Designing a minibinder against DNA polymerase

The target is DNA polymerase, or possibly one domain of it: MSDIESNGLLYEVTKLHCGTVINPFLLEEYLYEPGNDQAYLAHLARQGVVVGHNFKGYDLLTLRKLFGFVYSSFCFDTLVLSRLTNPERKIHNLESYGRQFGFPKIHYETDWQTYDADMGKYCRQDGRLNAYLFLYQIIRAGWCEWFGSTKPECERLMKALKAGDIKVIQ

The starting binder: MKIKIDKNMSKEERLKAVFYYLISSNQEQYEKFLKGDPAADKMFEKAKAKMSDEEQDRLIENAERVL

Here is the predicted structure of the unmutated complex.
Amino acid sequence: MSDIESNGLLYEVTKLHCGTVINPFLLEEYLYEPGNDQAYLAHLARQGVVVGHNFKGYDLLTLRKLFGFVYSSFCFDTLVLSRLTNPERKIHNLESYGRQFGFPKIHYETDWQTYDADMGKYCRQDGRLNAYLFLYQIIRAGWCEWFGSTKPECERLMKALKAGDIKVIQ
Amino acid sequence: MKIKIDKNMSKEERLKAVFYYLISSNQEQYEKFLKGDPAADKMFEKAKAKMSDEEQDRLIENAERVL
């Protein structure tokens, strides 16, 4: 799982603020803050599979624009999965899923122009929600074994993500 | 990204079109997978083996409607 925060929409973005990486099956979390962009990109490049929400439609395009970074392996997009597995849903964004799940939320208001530590906390929480959504989707699709897990294990991991029981790695 | 699916395709071809759309990082990679890619094809066969006929039909139908 990965997610980024930046200073704008794709047509005007000039800066990456942070990037998260979560392995939902190991319950391990990384945050790459300003100054660590190359470490973040190297972490992504090592992955055989990347998962994110609208990751194909924003994050990968933003990373290509800012850094010339092209991810060449497999990408599962939870927005695409939402449209395929919940076609009757009116709103497919992470916030609406967070409300549905009662997922704990960090209130963070900013103009998104500069990075601060609270933005990092917000980014971590969004990453955990996205990991939770991904596990929800693969349970509904019957794909848990495809990722080397089981339905009961994915359900346990979802509870851990929601509770914040995840190892933060430096 | 734009899905490449049409009514002249077999069920398996339509399922591949949806699956490769789902796992691709960009349009160029998607089109490459559709032409044949050993790693993508292996991943597809593994995913297909875990899906019932009804699940396959539903995935294709949903993709044709919403993508």
């Amino acid at each position: 799982m990965s997610d980024i925060e930046s200073n704008g929409l794709l047509y005007e973005v000039t800066k990456l603020h942070c990037g998260t990486v979560i392995n939902p099956f190991l319950l391990e979390e990384y945050l790459y803050e300003p100054g660590n962009d190359q470490a973040y990109l190297a972490h992504l490049a090592r992955q055989g599979v990347v998962v994110g929400h609208n990751f194909k439609g924003y994050d990968l395009l933003t990373l290509r624009k800012l850094f010339g970074f092209v991810y060449s392996s497999f990408c599962f997009d939870t927005l695409v999965l939402s449209r395929l597995t919940n076609p009757e849903r009116k709103i497919h964004n992470l916030e609406s899923y967070g409300r549905q799940f009662g997922f704990p939320k960090i209130h963070y208001e900013t103009d998104w122009q500069t990075y601060d530590a609270d933005m990092g906390k917000y980014c971590r929480q969004d990453g955990r929600l996205n990991a939770y959504l991904f596990l929800y989707q693969i349970i509904r699709a019957g794909w848990c074994e495809w990722f080397g897990s089981t339905k009961p294990e994915c359900e346990r991991l979802m509870k851990a993500l929601k509770a914040g029981d995840i190892k933060v790695i430096q | 990204m734009k899905i490449k699916i049409d009514k002249n395709m077999s069920k398996e071809e339509r399922l591949k079109a949806v699956f490769y759309y789902l796992i691709s990082s960009n349009q160029e990679q998607y089109e490459k997978f559709l032409k044949g890619d050993p790693a993508a094809d292996k991943m597809f066969e593994k995913a297909k083996a875990k899906m019932s006929d009804e699940e396959q039909d539903r995935l294709i139908e949903n993709a044709e409607r919403v993508l």

All structures and binding outcomes here are computed predictions, and none comes from an experiment.

Problem 1. What do the mutations L22→V/A47→G do to the starting binder?

Solution. They give a better predicted binder, which becomes the incumbent, the design to beat. In helix 1, V22 keeps leucine's backbone hydrogen bond to the target's K56 and its packing against F76 and W143, but misses L81. In helix 3, G47 only grazes the target's W146, where alanine packed. These reduced contacts do not explain the gain.

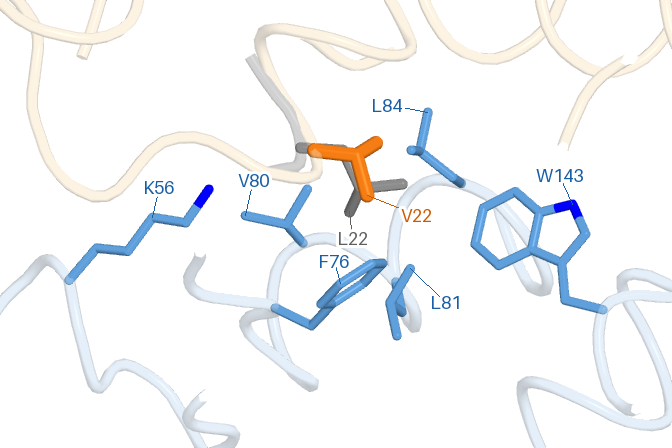
L22→V beside target F76, L81 and W143, with the old side chain gray, the new one orange and target residues blue. Only one of the repeated predictions is pictured each time, with dashes for its possible hydrogen bonds; a bond that most other predictions lack is treated as absent in the text.

Problem 2. How does L59→M, in helix 4, compare with the incumbent?

Solution. It is a poorer predicted binder and is dropped. Leucine rests on the target's L84, whereas methionine goes to W143. Other contacts shift both ways, but branched leucine may suit L84 better than a flexible chain.

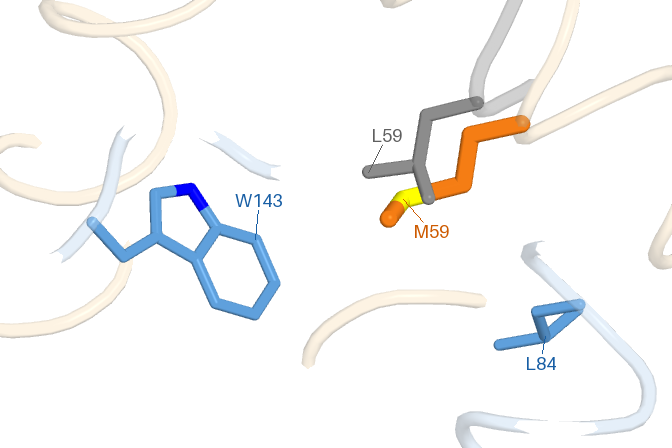
L59→M with target L84 and W143.

Problem 3. What follows from V18→T/Y21→F/S24→V/L67→M?

Solution. A far poorer predicted binder results, so the incumbent stays. Positions 21 and 24 keep their backbone hydrogen bonds to the target's K56, and F21 still covers its V80. T18 gains packing on the target's L84, but the binder's tail loosens: M67 finds no steady partner and V66 leaves target P87. No single mutation can be blamed.

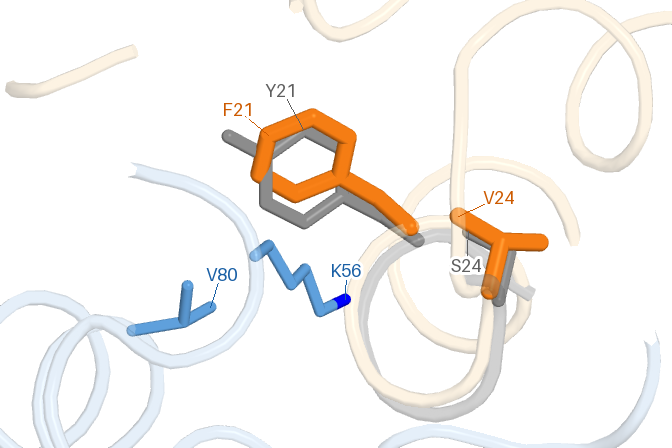
Y21→F/S24→V near target K56 and V80.

Problem 4. What happens with K46→M/G47→L/N62→L/A63→L?

Solution. This is a much poorer predicted binder, with no reliable placement on the target, and it is discarded. N62 had hydrogen-bonded to the backbone of the target's L84, while the other positions only brushed its W146 or L84. Leucines replacing small residues might crowd the interface.

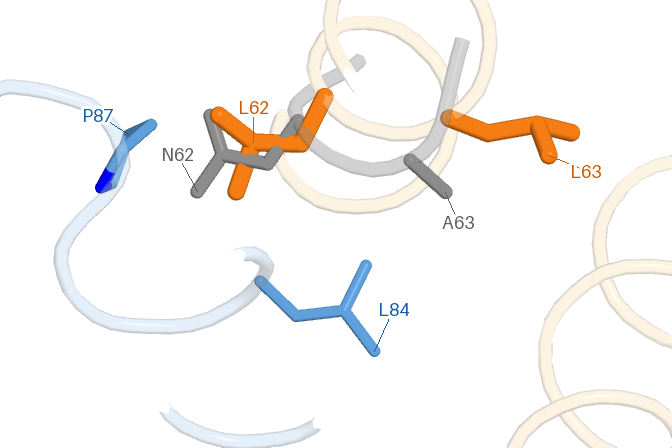
N62→L/A63→L near target L84 and P87.

Problem 5. How does S24→D, in the loop after helix 1, fare?

Solution. The incumbent holds, as this is a poorer predicted binder. Aspartate keeps serine's backbone hydrogen bond to the target's K56 and adds a salt bridge, but the binder's V22 loses its own bond to that lysine. The charge pair may disturb how the backbone holds K56.

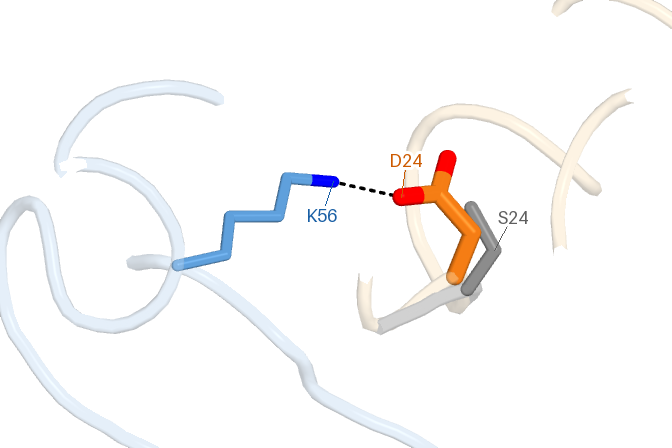
S24→D beside target K56.

Problem 6. What is the effect of Y21→I/L67→T?

Solution. The pair makes a far poorer predicted binder and is not kept. I21 retains the backbone bond to the target's K56 but loses the ring's packing on V80. T67 lets go of target L84, and V66 of target R83 and P87. New contacts from the binder's V18 and V22 apparently cannot compensate.

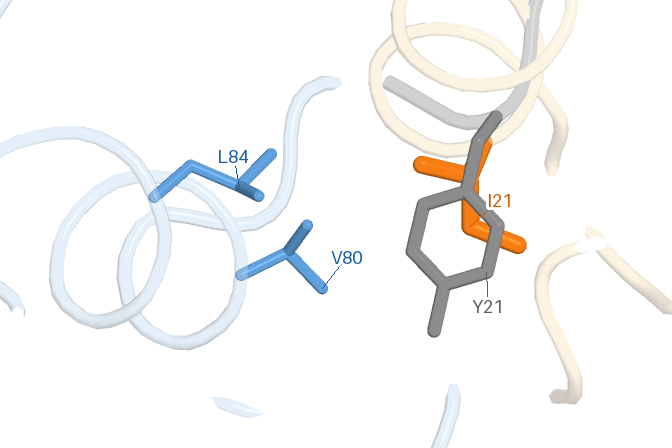
Y21→I near target V80 and L84.

Problem 7. Where does M43→N, in helix 3, leave the design?

Solution. It becomes a much poorer predicted binder, so methionine stays. M43 lies against the target's F74, F76 and W146 and makes a backbone hydrogen bond to W146. Short, polar asparagine scarcely reaches F74 and W146, suggesting that this aromatic patch needs a long nonpolar partner.

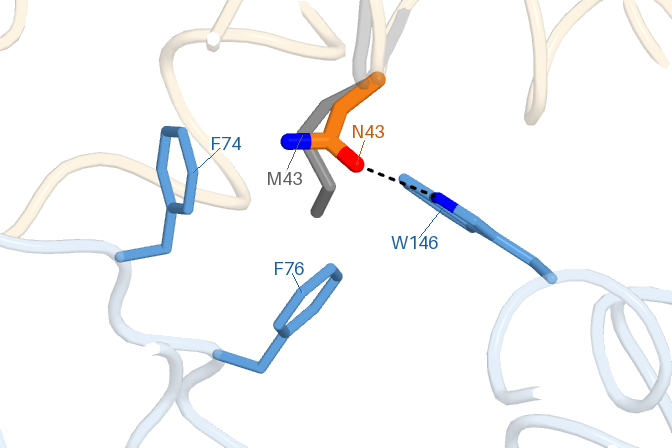
M43→N with target F74, F76 and W146.

Problem 8. What comes of Y21→F/S24→F/Q29→G/R65→N?

Solution. The variant is a far poorer predicted binder and is rejected. Its docking is too uncertain to read contacts from. Glycine cannot make Q29's side-chain hydrogen bonds to the backbone of target S72 and S73, nor asparagine R65's salt bridge to target E88. Either loss, or the new ring at 24, could contribute.

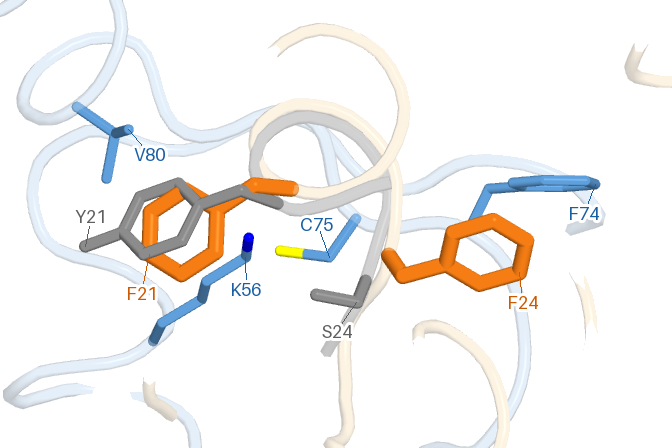
Y21→F/S24→F near target K56, F74, C75 and V80.

Problem 9. What does N62→T do in helix 4?

Solution. It yields a better predicted binder and the new incumbent. Asparagine hydrogen-bonded to the backbone of the target's L84 and packed on P87; threonine packs on both. Its methyl group plausibly suits these nonpolar neighbours. The gain comes even though R65 loses its salt bridge to target E88 and V66 leaves P87.

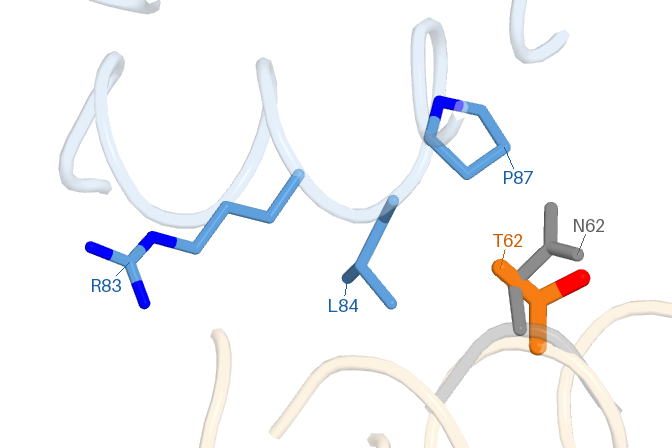
N62→T with target R83, L84 and P87.

Problem 10. How does M1→L/Q29→R/K50→Q/L67→F compare?

Solution. It is a poorer predicted binder and is set aside. L1 still touches the target's K56, and F67 adds target V80 to leucine's contacts with R83 and L84. However, R29 bonds to target S72 without S73, and Q50 trades a salt bridge with target E145 for packing on E145 and W146. The polar losses may outweigh the gains.

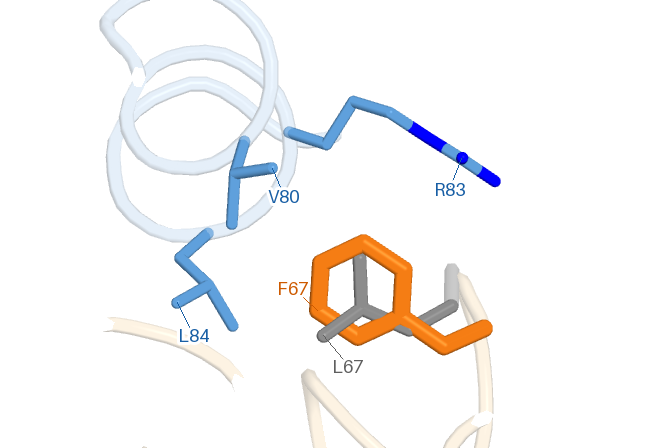
L67→F with target V80, R83 and L84.

Problem 11. What about F33→Y, in helix 2?

Solution. It is about as good a predicted binder as the incumbent, which is retained. Both rings pack on the target's F74, and the hydroxyl seems to add nothing.

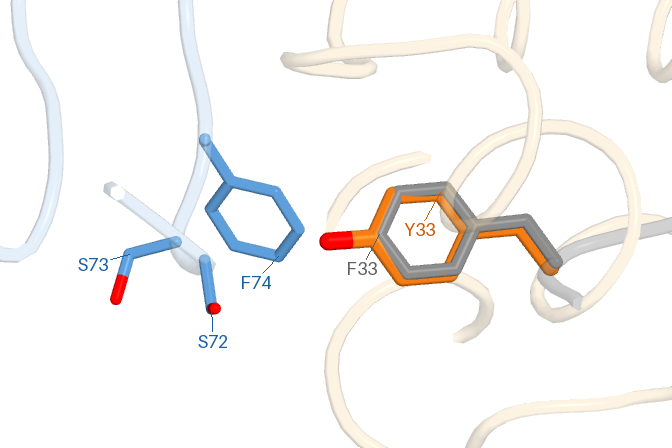
F33→Y near target S72, S73 and F74.

Problem 12. What does I23→V do at the end of helix 1?

Solution. The design is a poorer predicted binder, and isoleucine remains. Valine keeps the packing on the target's F74 and F76 and the backbone-to-backbone hydrogen bond with C75. Yet V22 loses target W143 and M43 loses target F76, so isoleucine's extra carbon may help seat its neighbours.

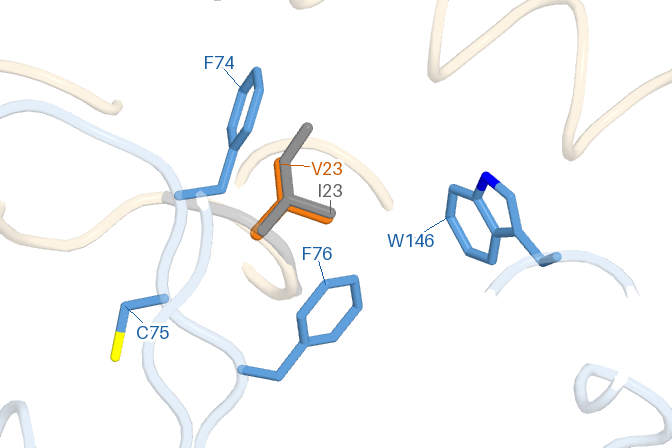
I23→V with target F74, C75, F76 and W146.

Problem 13. What results from N26→Y/A39→I/K46→N/L59→D?

Solution. A much poorer predicted binder emerges, without a dependable binding position, and the incumbent stands. N26 and A39 had only skimmed the target's Y71 and F74, while K46 packed on its W146 and L59 on its L84. A charge facing L84 is one possible cause among several.

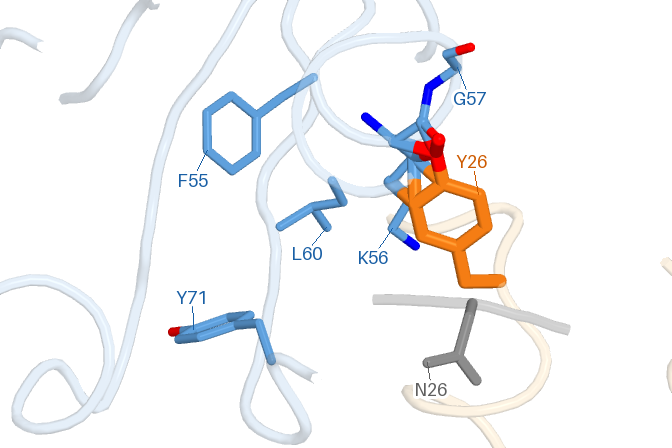
N26→Y near target K56, L60 and Y71.

Problem 14. And N26→D/L59→I?

Solution. This too is a far poorer predicted binder and is dropped. Loop residue 26 stays marginal, brushing the target's R64 instead of Y71. I59 hardly reaches target L84, and V22 loses target W143. As in step 2, leucine's shape may matter, though here the aspartate could share the blame.

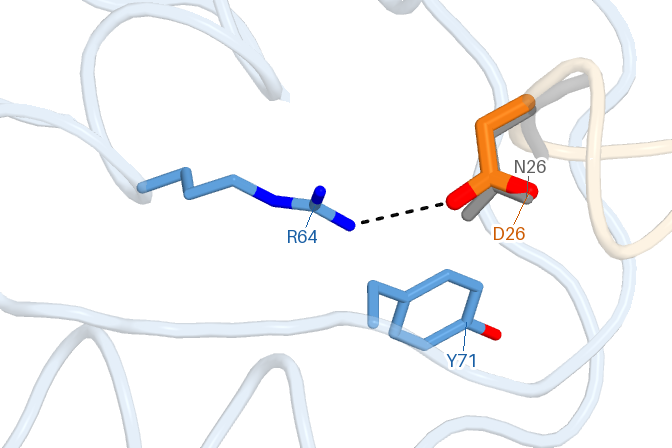
N26→D near target R64 and Y71.

Problem 15. What does V22→K do?

Solution. It produces a far poorer predicted binder with no trustworthy docking, so valine stays. V22 sits against the target's F76 and W143, with its backbone bonded to K56. Lysine would bring a positive charge into this nonpolar site near another lysine, which is probably costly.

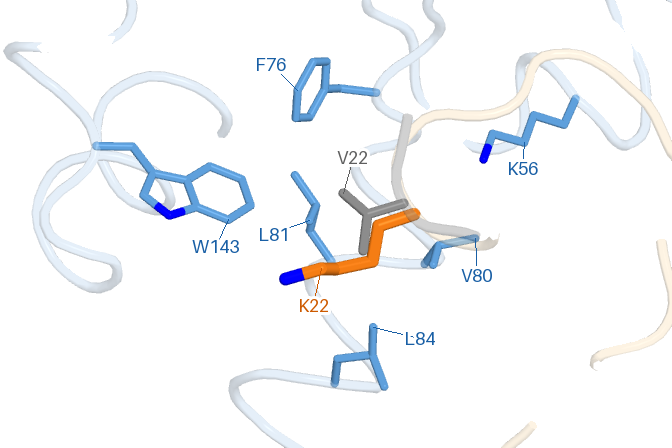
V22→K near target K56, F76, L81 and W143.

Problem 16. How does F19→L/V22→L/S25→A/K50→L fare?

Solution. It is a better predicted binder and replaces the incumbent. L19 keeps phenylalanine's contact with the target's W146, and position 25 remains only lightly engaged. The restored L22 adds target L81 and W146 to valine's contacts. L50 gives up the salt bridge to target E145 and packs on W143, E145 and W146, while the binder's M51 and L59 also reach W143. Fuller burial of the tryptophans is a plausible explanation, but no mutation earns the credit alone.

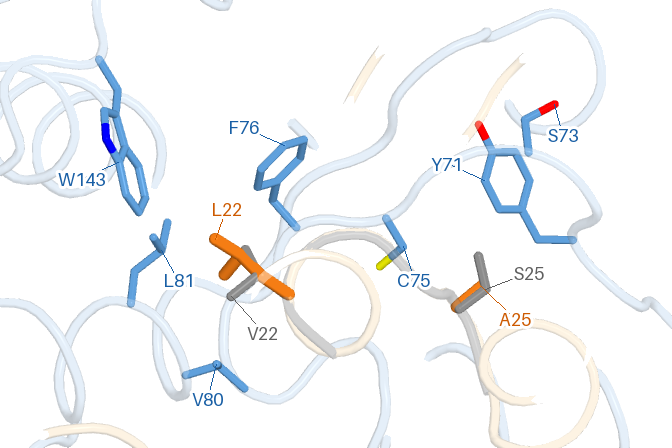
V22→L/S25→A near target S73, F76, L81 and W143.

The best design carries F19→L/S25→A/A47→G/K50→L/N62→T, with leucine back at 22, and is a far better predicted binder than the start: MKIKIDKNMSKEERLKAVLYYLISANQEQYEKFLKGDPAADKMFEKGKALMSDEEQDRLIETAERVL

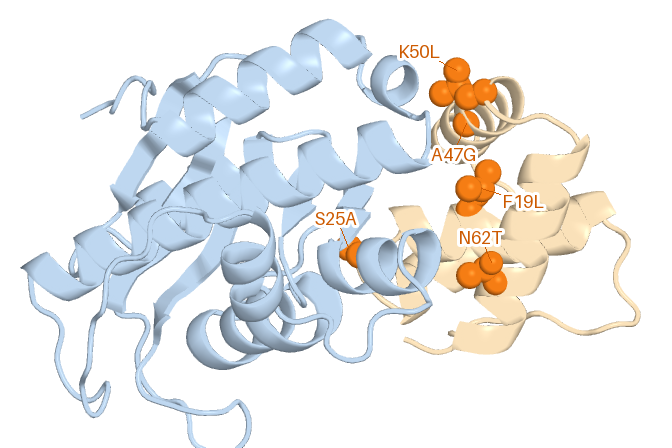
The final complex, with the target pale blue, the binder pale orange and side chains that differ from the start as orange spheres.

The predictions favor nonpolar cover for the target's F74, F76, W143 and W146. On the binder, that means an aliphatic residue at 22, isoleucine at 23, methionine at 43 and either phenylalanine or tyrosine at 33, accompanied in the best design by leucines at 19 and 50. Around the target's L84 and P87, they favor leucine at 59 and threonine at 62. Y21 and L67 look worth keeping, although neither was changed alone.

The modelled polar anchors all involve backbone: binder residues 21, 22 and 24 bond to the target's K56, I23 to its C75, and Q29 to its S72 and S73. The predictions argue against lysine at 22, a short polar residue at 43, shortening 23, and aspartate at 24, despite the salt bridge it offers.